# Antibody Fv variants against a DUF5329 domain-containing protein

The target was a DUF5329 domain-containing protein from Duganella.

Target sequence: MRTTNILALSLALAFSTLATTASPALSAELPASSRAEIDTLLNRLGASGCQFSRNGSWYSSADARAHLTKKLNYLLEKKKLDGTEEFIKLGASSSSMSGKPYQVRCGDAQPMASQVWLTNELQAIRTKAAPAK

Starting Fv, numbered sequentially along each chain: VH: DVQLQESGPSLVKPSQTLSLTCSVTGDSITSGGWSWIRKFPGNRLEYMGYVNKEGNTFYNPSLKSRISITRDTSKNQYYLDLNSVTTEDTATYYCANGDGDYWGQGTLVTVSA VL: DIVLTQSPATLSVTPGNSVSLSCRASQSVIKGLHWYQQKSHESPRLLIKAASTRESGIPSRFSGSGSGTDFTLSINSVETEDFGMYFCQQIYNTHRTFGGGTKLEIK

Here is the predicted structure of the unmutated complex.
């Protein structure tokens, strides 16, 4: 009995419910508080006077801010951000071209990974924004 | 073998510009960065600023409107200018390399009428 | 500004005893902290860089520890030449602030 066509239609309906639950969760909007954190983070980066490396070259803090602002705008346009930590991970941690991690050097200090530096700056932002008790 | 030596006036009048020279021997000033630090009466150290090997400067924000750090690579010297001094600028001034492992001996500058 | 708070302000010790000096940062500096010694009429001397790396020529009785906001300089079996001022400096950002210092003096 080759009436398997009816069973295939039933399976298609079951997959439609799975697709609807996955899609809304994956396209979360960027919260206003996260946007404010990212803006503050980029302002602190631009004012730091540190140097930032990508693809084997070192750039001023102003150039790094401009570059990360372009990455932010791209990620916002594509709706790929759900928070500040995701911006640091996706936009600021490594080169999409070379795969090399971005680095930060402040004066003659030993370089560190940009993800470490930005996460530390984010912690400072959140500590100052917390209500005093 | 790297040596730093501060030179300049020991007495400066209020509202004048304090100008100091750091002479570096044993290394080229283009090979690294160089700082000015001062020690106030009462043993408080203040970082004043830094010039890196590319010639870019970074200043203490509290001094930013009054400070200038420059260098002359042909003389292997770098300089501090501090404008509009007051008696609160009385301190021992040090030059040091960027890593902080070489310091000059320090020079006392008194700001007094 | 990243404020560095050193404690105690003065520490009296009998030679041969061990001490710990504290430096606390107003925000995390990760491991971006130096320790200096300054004796009377001398320039500062770098002891420890990057929280825990002893400089060449510094006696092994000096050690540094900590990360983030809390840092310690330890001196095991203090010797008479160790008396003087001790300063921490953060090198996490370009402003490179100093702590207020701890005076180590003979008890």
């Amino acid at each position: 009995m080759r009436t398997t066509n009816i069973l295939a239609l039933s399976l298609a309906l079951a997959f439609s419910t799975l697709a609807t639950t996955a899609s809304p969760a994956l396209s979360a909007e960027l919260p206003a508080s996260s946007r404010a954190e990212i803006d503050t983070l980029l302002n602190r980066l631009g004012a730091s006077g540190c140097q930032f490396s990508r693809n084997g070259s070192w750039y001023s803090s102003a150039d790094a801010r401009a570059h990360l602002t372009k990455k932010l705008n791209y990620l916002l346009e594509k709706k790929k951000l759900d928070g500040t930590e995701e911006f640091i991970k996706l936009g600021a941690s490594s080169s999409s071209m070379s795969g090399k991690p971005y680095q930060v050097r402040c004066g003659d200090a030993q370089p560190m990974a940009s993800q470490v530096w930005l996460t530390n700056e984010l912690q400072a932002i959140r500590t100052k924004a917390a209500p005093a008790k | 073998d790297v040596q730093l030596q501060e030179s300049g006036p020991s007495l400066v009048k209020p509202s004048q510009t304090l100008s100091l020279t750091c002479s570096v021997t044993g290394d080229s000033i283009t090979s690294g960065g160089w700082s000015w630090i001062r020690k106030f009466p009462g043993n408080r150290l203040e970082y004043m600023g830094y010039v890196n090997k590319e010639g870019n400067t970074f200043y203490n924000p509290s001094l930013k409107s009054r400070i200038s750090i420059t260098r002359d690579t042909s003389k292997n010297q770098y300089y501090l200018d501090l404008n509009s001094v007051t008696t609160e600028d009385t301190a021992t001034y040090y030059c040091a390399n960027g890593d902080g492992d070489y310091w000059g001996q320090g020079t006392l500058v008194t700001v007094s009428a | 500004d990243i404020v560095l708070t050193q404690s105690p302000a003065t520490l009296s010790v009998t030679p041969g005893n061990s001490v710990s000096l504290s430096c606390r940062a107003s925000q995390s500096v990760i491991k971006g902290l130096h320790w200096y010694q300054q004796k009377s009429h001398e320039s500062p001397r770098l002891l420890i860089k990057a929280a825990s790396t002893r400089e060449s020529g510094i006696p092994s009785r000096f050690s540094g520890s900590g990360s983030g906001t809390d840092f310690t300089l330890s001196i095991n079996s203090v010797e008479t030449e160790d008396f003087g001022m001790y300063f921490c400096q953060q090198i996490y950002n370009t402003h490179r602030t100093f702590g207020g210092g701890t005076k180590l003096e003979i008890k």

All structures and binding outcomes were computed, and none were measured.

## Variant 1

Heavy Tyr50Phe + light Ser28Leu + light Ile30Gln, placed in the starting design, shifted predicted binding very unfavorably. Heavy Tyr50 had hydrogen-bonded to target Asp108, light Ser28 had bonded to target Asn120, and light Ile30 had packed against target Met112 and Asn120. The swaps removed both hydroxyls and made a hydrophobic contact polar, but no reliable pose emerged to show which mattered.

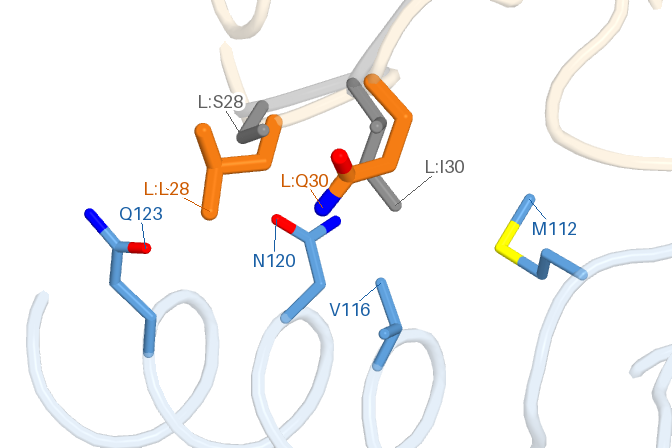
Light Ile30Gln and Ser28Leu overlaid on the earlier pose near target Met112, Val116, Asn120 and Gln123, with old side chains gray, new ones orange and target residues blue. Each close-up shows one of several predicted models, with close polar atoms joined by dashes; a bond that most other predictions lack is treated as absent in the text.

## Variant 2

Predicted affinity for the heavy Asn56Ile + light Ile30Phe variant fell sharply. Heavy Asn56 had made no steady contact, while the light swap put a larger ring beside target Met112. The pose was uncertain and left the loss unexplained.

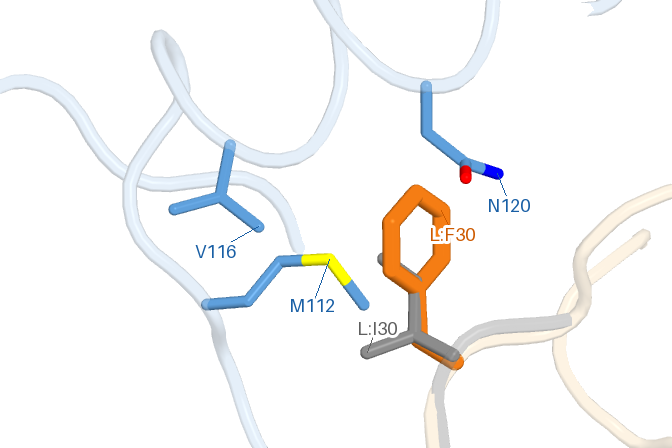
Light Ile30Phe overlaid on the earlier pose near target Met112, Val116 and Asn120.

## Variant 3

Once light Thr94Gly + light Arg96Ile was introduced, the modelled interaction weakened greatly. In CDR-L3, Thr94 had bonded to the backbone of target Ser48 and packed against Cys106, while Arg96 had grazed the target's Cys106–Ala109 loop. No dependable pose remained, possibly because glycine offered no side chain and isoleucine no charge to complement target Asp108.

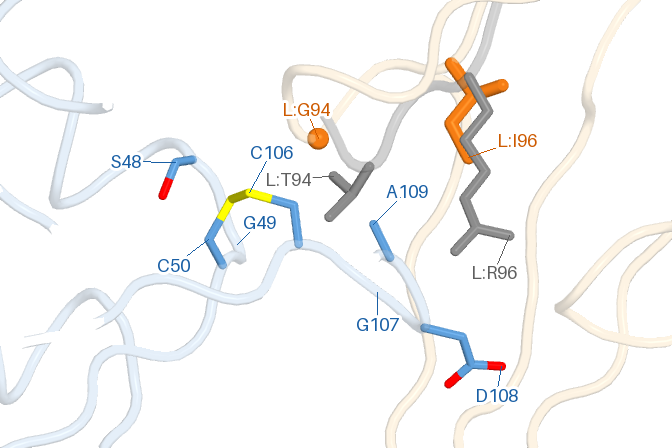
Light Thr94Gly and Arg96Ile overlaid on the earlier pose near target Ser48–Cys50 and Cys106–Ala109.

## Variant 4

Light Tyr92Thr + light Thr94Ile shifted predicted binding unfavorably. Light Tyr92 had packed against target Met112, Trp117 and Glu121 and hydrogen-bonded to Trp117, Asn120 and Glu121. Threonine was probably too short to span that surface, though the paired swap and an unresolved pose left the cause open.

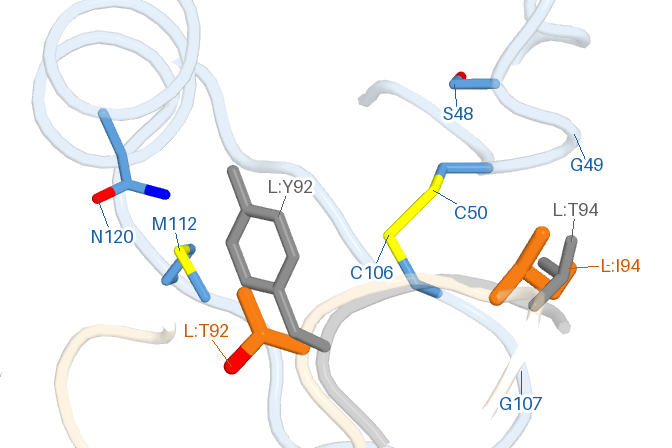
Light Tyr92Thr and Thr94Ile near target Ser48–Cys50, Cys106, Gly107, Met112 and Asn120.

## Variant 5

Predicted affinity for the heavy Gly32Lys + light Val29Ile variant went up, and it replaced the starting design as the current lead. Heavy Lys32 in CDR-H1 brushed target Asp108, where glycine had made no steady contact. Light residue 29 only grazed target Asn120, before and after. Charge attraction may have helped, but these faint contacts explained little.

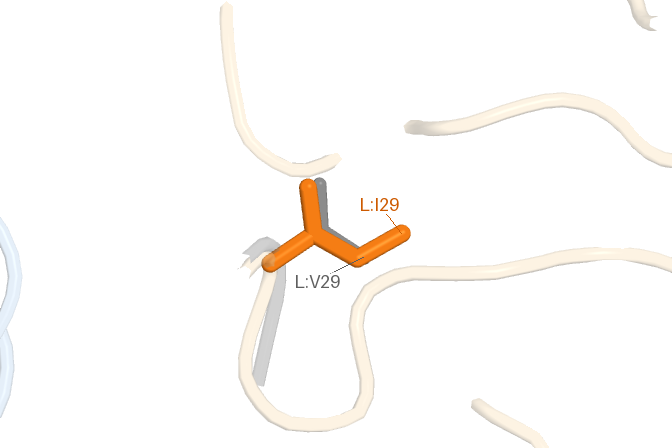
Light Val29Ile, with no target residue close enough to be drawn.

## Variant 6

With heavy Phe58Thr + light Ile30Phe + light Gly32Asn, the modelled interaction became much weaker. Heavy Phe58 in CDR-H2 had rested on target Gly49, light Ile30 had lain against Met112 and Asn120, and light Gly32 had lacked a steady partner. Losing a flat ring over the target glycine may have hurt, but no pose could be trusted.

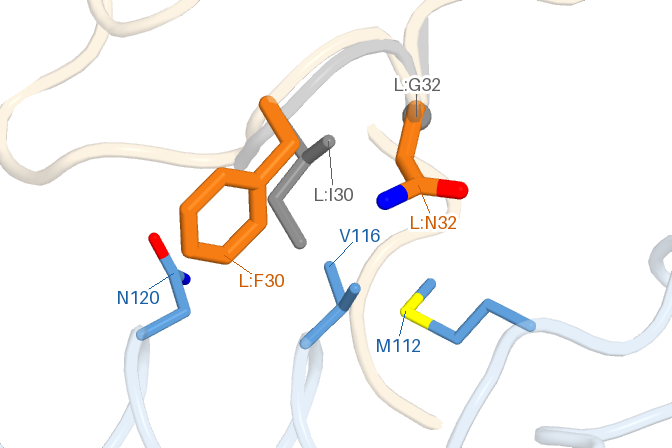
Light Ile30Phe and Gly32Asn overlaid on the earlier pose near target Met112, Val116 and Asn120.

## Variant 7

Heavy Gly33Asn + heavy Phe58Tyr + light Tyr92Met, placed in the current lead, shifted predicted binding very unfavorably and left the pose undefined. Heavy Gly33 had bonded to target Asp108 through its backbone, and heavy Phe58 had covered Gly49. Methionine could not reproduce the side-chain bonds from light Tyr92 to target Asn120 and Glu121, one plausible contributor.

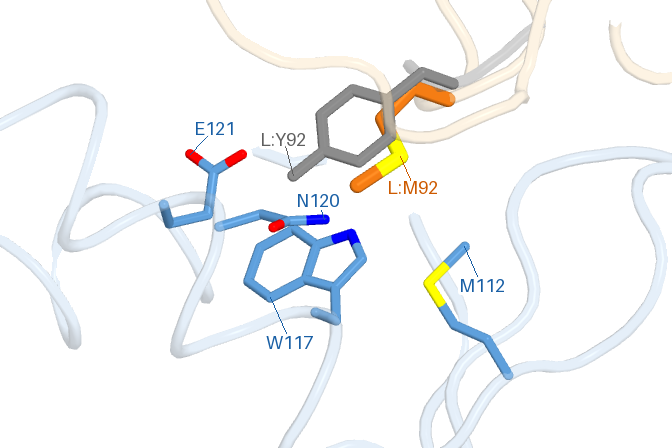
Light Tyr92Met near target Met112, Trp117, Asn120 and Glu121.

## Variant 8

Predicted affinity for the heavy Phe58Thr + light Ile30Phe variant dropped steeply, again without a credible pose. This repeated variant 6 without light Gly32Asn, so that swap was not needed for the loss. The remaining changes, facing target Gly49 and Met112 respectively, could not be separated.

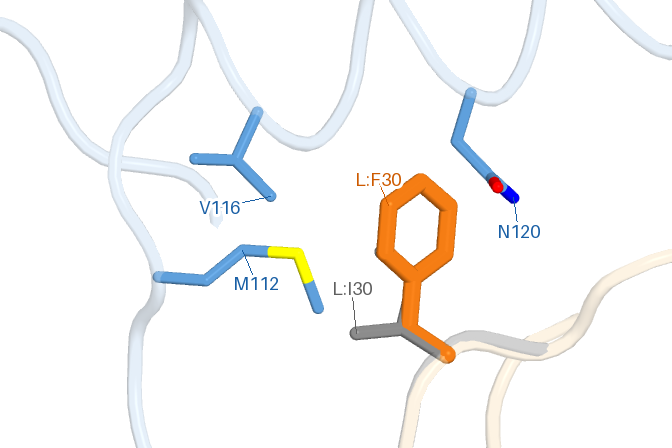
Light Ile30Phe overlaid on the earlier pose near target Met112, Val116 and Asn120.

## Variant 9

Once heavy Phe58Trp + light Ser28His was introduced, the modelled interaction weakened greatly. Heavy Trp58 lost the phenylalanine's contact with target Gly49. Light His28 kept the backbone bond to target Asn120 but traded serine's side-chain bond for packing against Gln123. Those losses apparently outweighed a new bond from light Arg96 to the target Cys106 backbone.

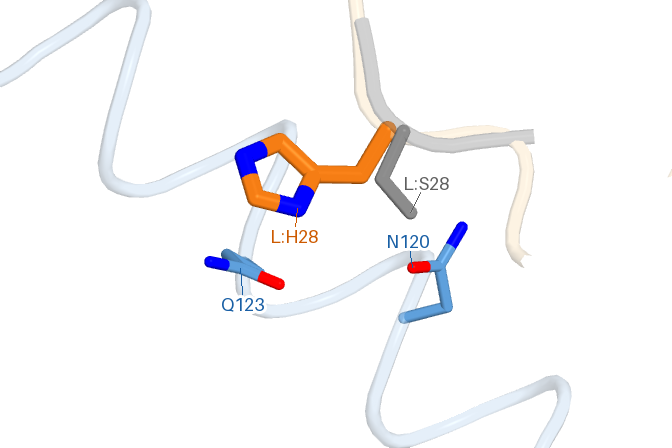
Light Ser28His near target Asn120 and Gln123.

## Variant 10

Light Ile30Phe + light Thr94Met shifted predicted binding favorably, and the variant became the current lead. Light Phe30 in CDR-L1 kept the contacts with target Met112 and Asn120 and also reached Val116. Light Met94 bonded backbone to backbone with target Ser48, and its long, flexible side chain lay across Gly49, Cys50, Cys106 and Gly107.

Light Gln27 gained a hydrogen bond to target Glu121, while light His95 and Arg96 bonded to the backbones of target Ala47 and Cys106, respectively. Light Tyr92 stopped packing against Asn120. Broader nonpolar coverage probably helped, although neither swap was isolated. Phe30 was tolerated here, casting suspicion on its partner swaps in variants 2, 6 and 8.

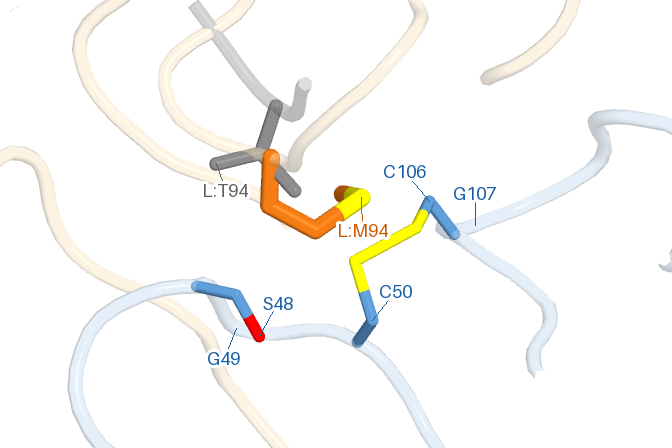
Light Thr94Met near target Ser48–Cys50, Cys106 and Gly107.

## Variant 11

Predicted affinity for the heavy Tyr50Phe + heavy Gly98Lys + light Tyr92Met variant fell sharply. The swaps removed the tyrosine hydroxyls facing target Asp108 and Asn120/Glu121, and put a long side chain where heavy Gly98 had skimmed Asp108. With no settled pose, any charge benefit from the lysine could not be assessed.

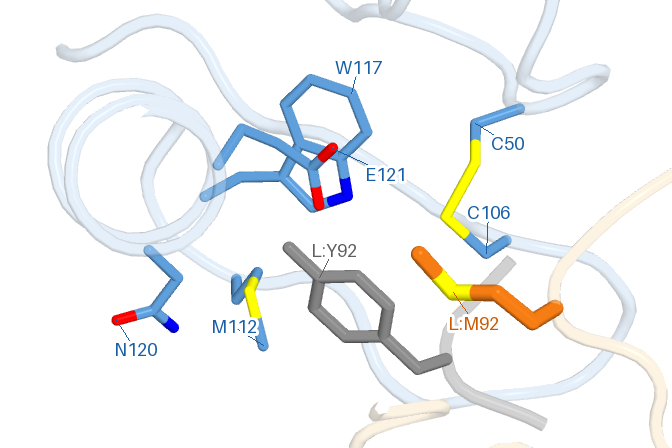
Light Tyr92Met near target Cys50, Cys106, Met112, Trp117, Asn120 and Glu121.

## Variant 12

After heavy Tyr50Arg + light Gln27Ala, the modelled interaction was far weaker and the pose unreliable. Heavy Tyr50 had packed against target Gly107 and bonded to Asp108. Light Gln27 had bonded to target Arg44 and Glu121 and touched Ala124. An amide can pair with either charge, whereas alanine can pair with neither, which may have contributed.

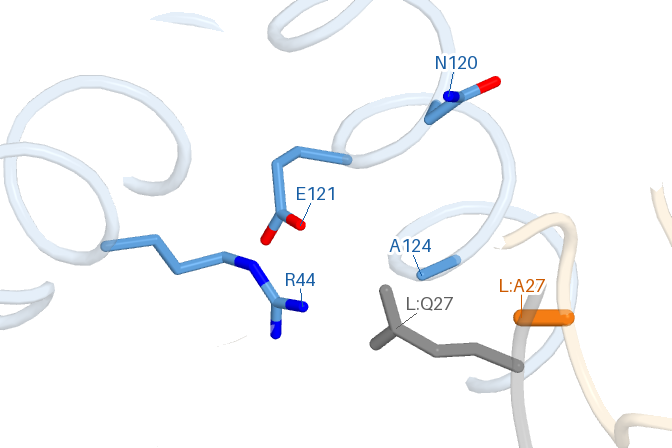
Light Gln27Ala near target Arg44, Asn120, Glu121 and Ala124.

## Variant 13

Heavy Asn52His + light Tyr92Ser + light Asn93Phe shifted predicted binding unfavorably. Heavy His52 bonded to the target Gly49 backbone, where asparagine had only grazed Gln51, and light Phe93 packed against target Trp117 instead of Ser48. Light Ser92, however, lost the tyrosine's whole network and merely brushed target Cys106.

Heavy Phe58 moved from target Gly49 to Ser48, and light Met94 and His95 lost their bonds to the target backbone. The new contacts apparently could not compensate.

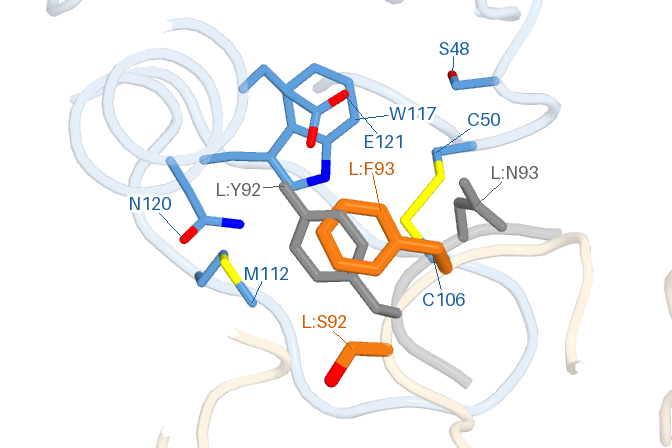
Light Tyr92Ser and Asn93Phe near target Ser48, Cys50, Cys106, Met112, Trp117, Asn120 and Glu121.

## Variant 14

Predicted affinity for the heavy Gly98Tyr + light Phe30Ser + light His95Leu variant went down steeply. Heavy Tyr98 reached further than glycine, bonding to the target Cys106 backbone and packing against Gly107 and Asp108. Light Ser30, however, barely reached target Met112 and Asn120, and light Leu95 lost the bond to Ala47. Heavy Tyr50 lost its Asp108 bond and heavy Phe58 left Gly49. These losses seemed to outweigh the gains, including relief of a like-charge contact between heavy Asp99 and target Asp108.

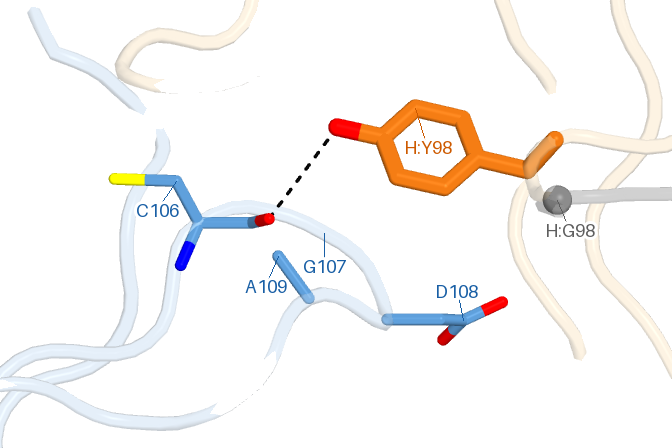
Heavy Gly98Tyr near target Cys106–Ala109.

## Variant 15

Once heavy Asp99Ser + light Gly32Asn + light Asn93Leu was introduced, the modelled interaction strengthened, and the variant became the current lead. Heavy Ser99 in CDR-H3 removed the negative charge beside target Asp108, which gained a salt bridge with light Arg96. Light Asn32 newly grazed target Ala109 and Met112, and light Leu93 kept the packing against Ser48.

Heavy Tyr50 and light His95 lost their bonds to target Asp108 and Ala47, so neither bond was indispensable. Better charge complementarity was a plausible cause of the gain, though no swap was tested alone.

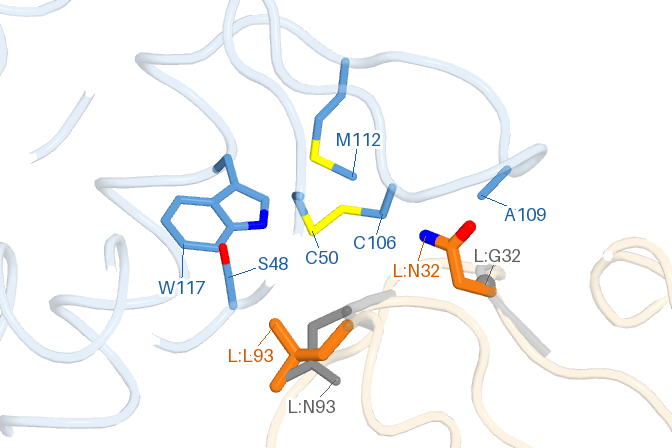
Light Asn93Leu and Gly32Asn near target Ser48, Cys50, Cys106, Ala109, Met112 and Trp117.

## Final design and target preferences

Variant 15 was best overall, with a confidently modelled interface and far better predicted binding than the start. It carried heavy Gly32Lys + Asp99Ser and light Val29Ile + Ile30Phe + Gly32Asn + Asn93Leu + Thr94Met.

Final sequence: VH: DVQLQESGPSLVKPSQTLSLTCSVTGDSITSKGWSWIRKFPGNRLEYMGYVNKEGNTFYNPSLKSRISITRDTSKNQYYLDLNSVTTEDTATYYCANGSGDYWGQGTLVTVSA VL: DIVLTQSPATLSVTPGNSVSLSCRASQSIFKNLHWYQQKSHESPRLLIKAASTRESGIPSRFSGSGSGTDFTLSINSVETEDFGMYFCQQIYLMHRTFGGGTKLEIK

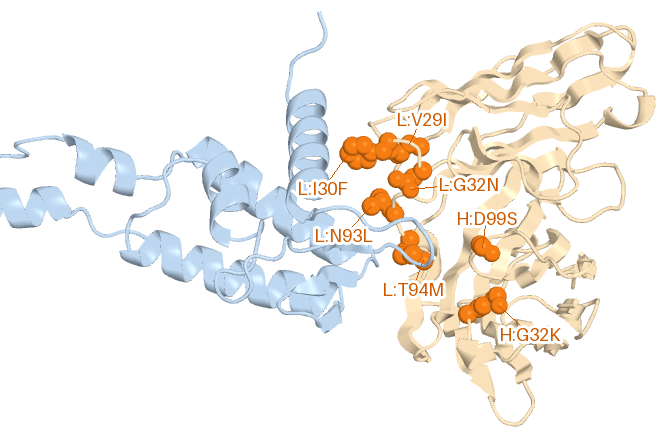
The final complex, with the target pale blue, the binder pale orange and side chains differing from the start as orange spheres.

The predictions favored an interface carried mainly by the light chain. The target's helical face from Val116 to Ala124, with nearby Met112 and Arg44, suited tyrosine at light 92, a large hydrophobe at light 30, and polar Gln27 and Ser28. The target's Ser48–Cys50 and Cys106–Ala109 segments suited flexible Met94 and positive Arg96 on the light chain, with heavy Tyr50 and Phe58 resting on target glycines.

Predicted binding favored neutral or positive residues over an acid near target Asp108. Shrinking light Phe30 or replacing light Tyr92, heavy Tyr50 or heavy Phe58 always accompanied a predicted loss, so the predictions favored avoiding those swaps, although each was tested only in combination.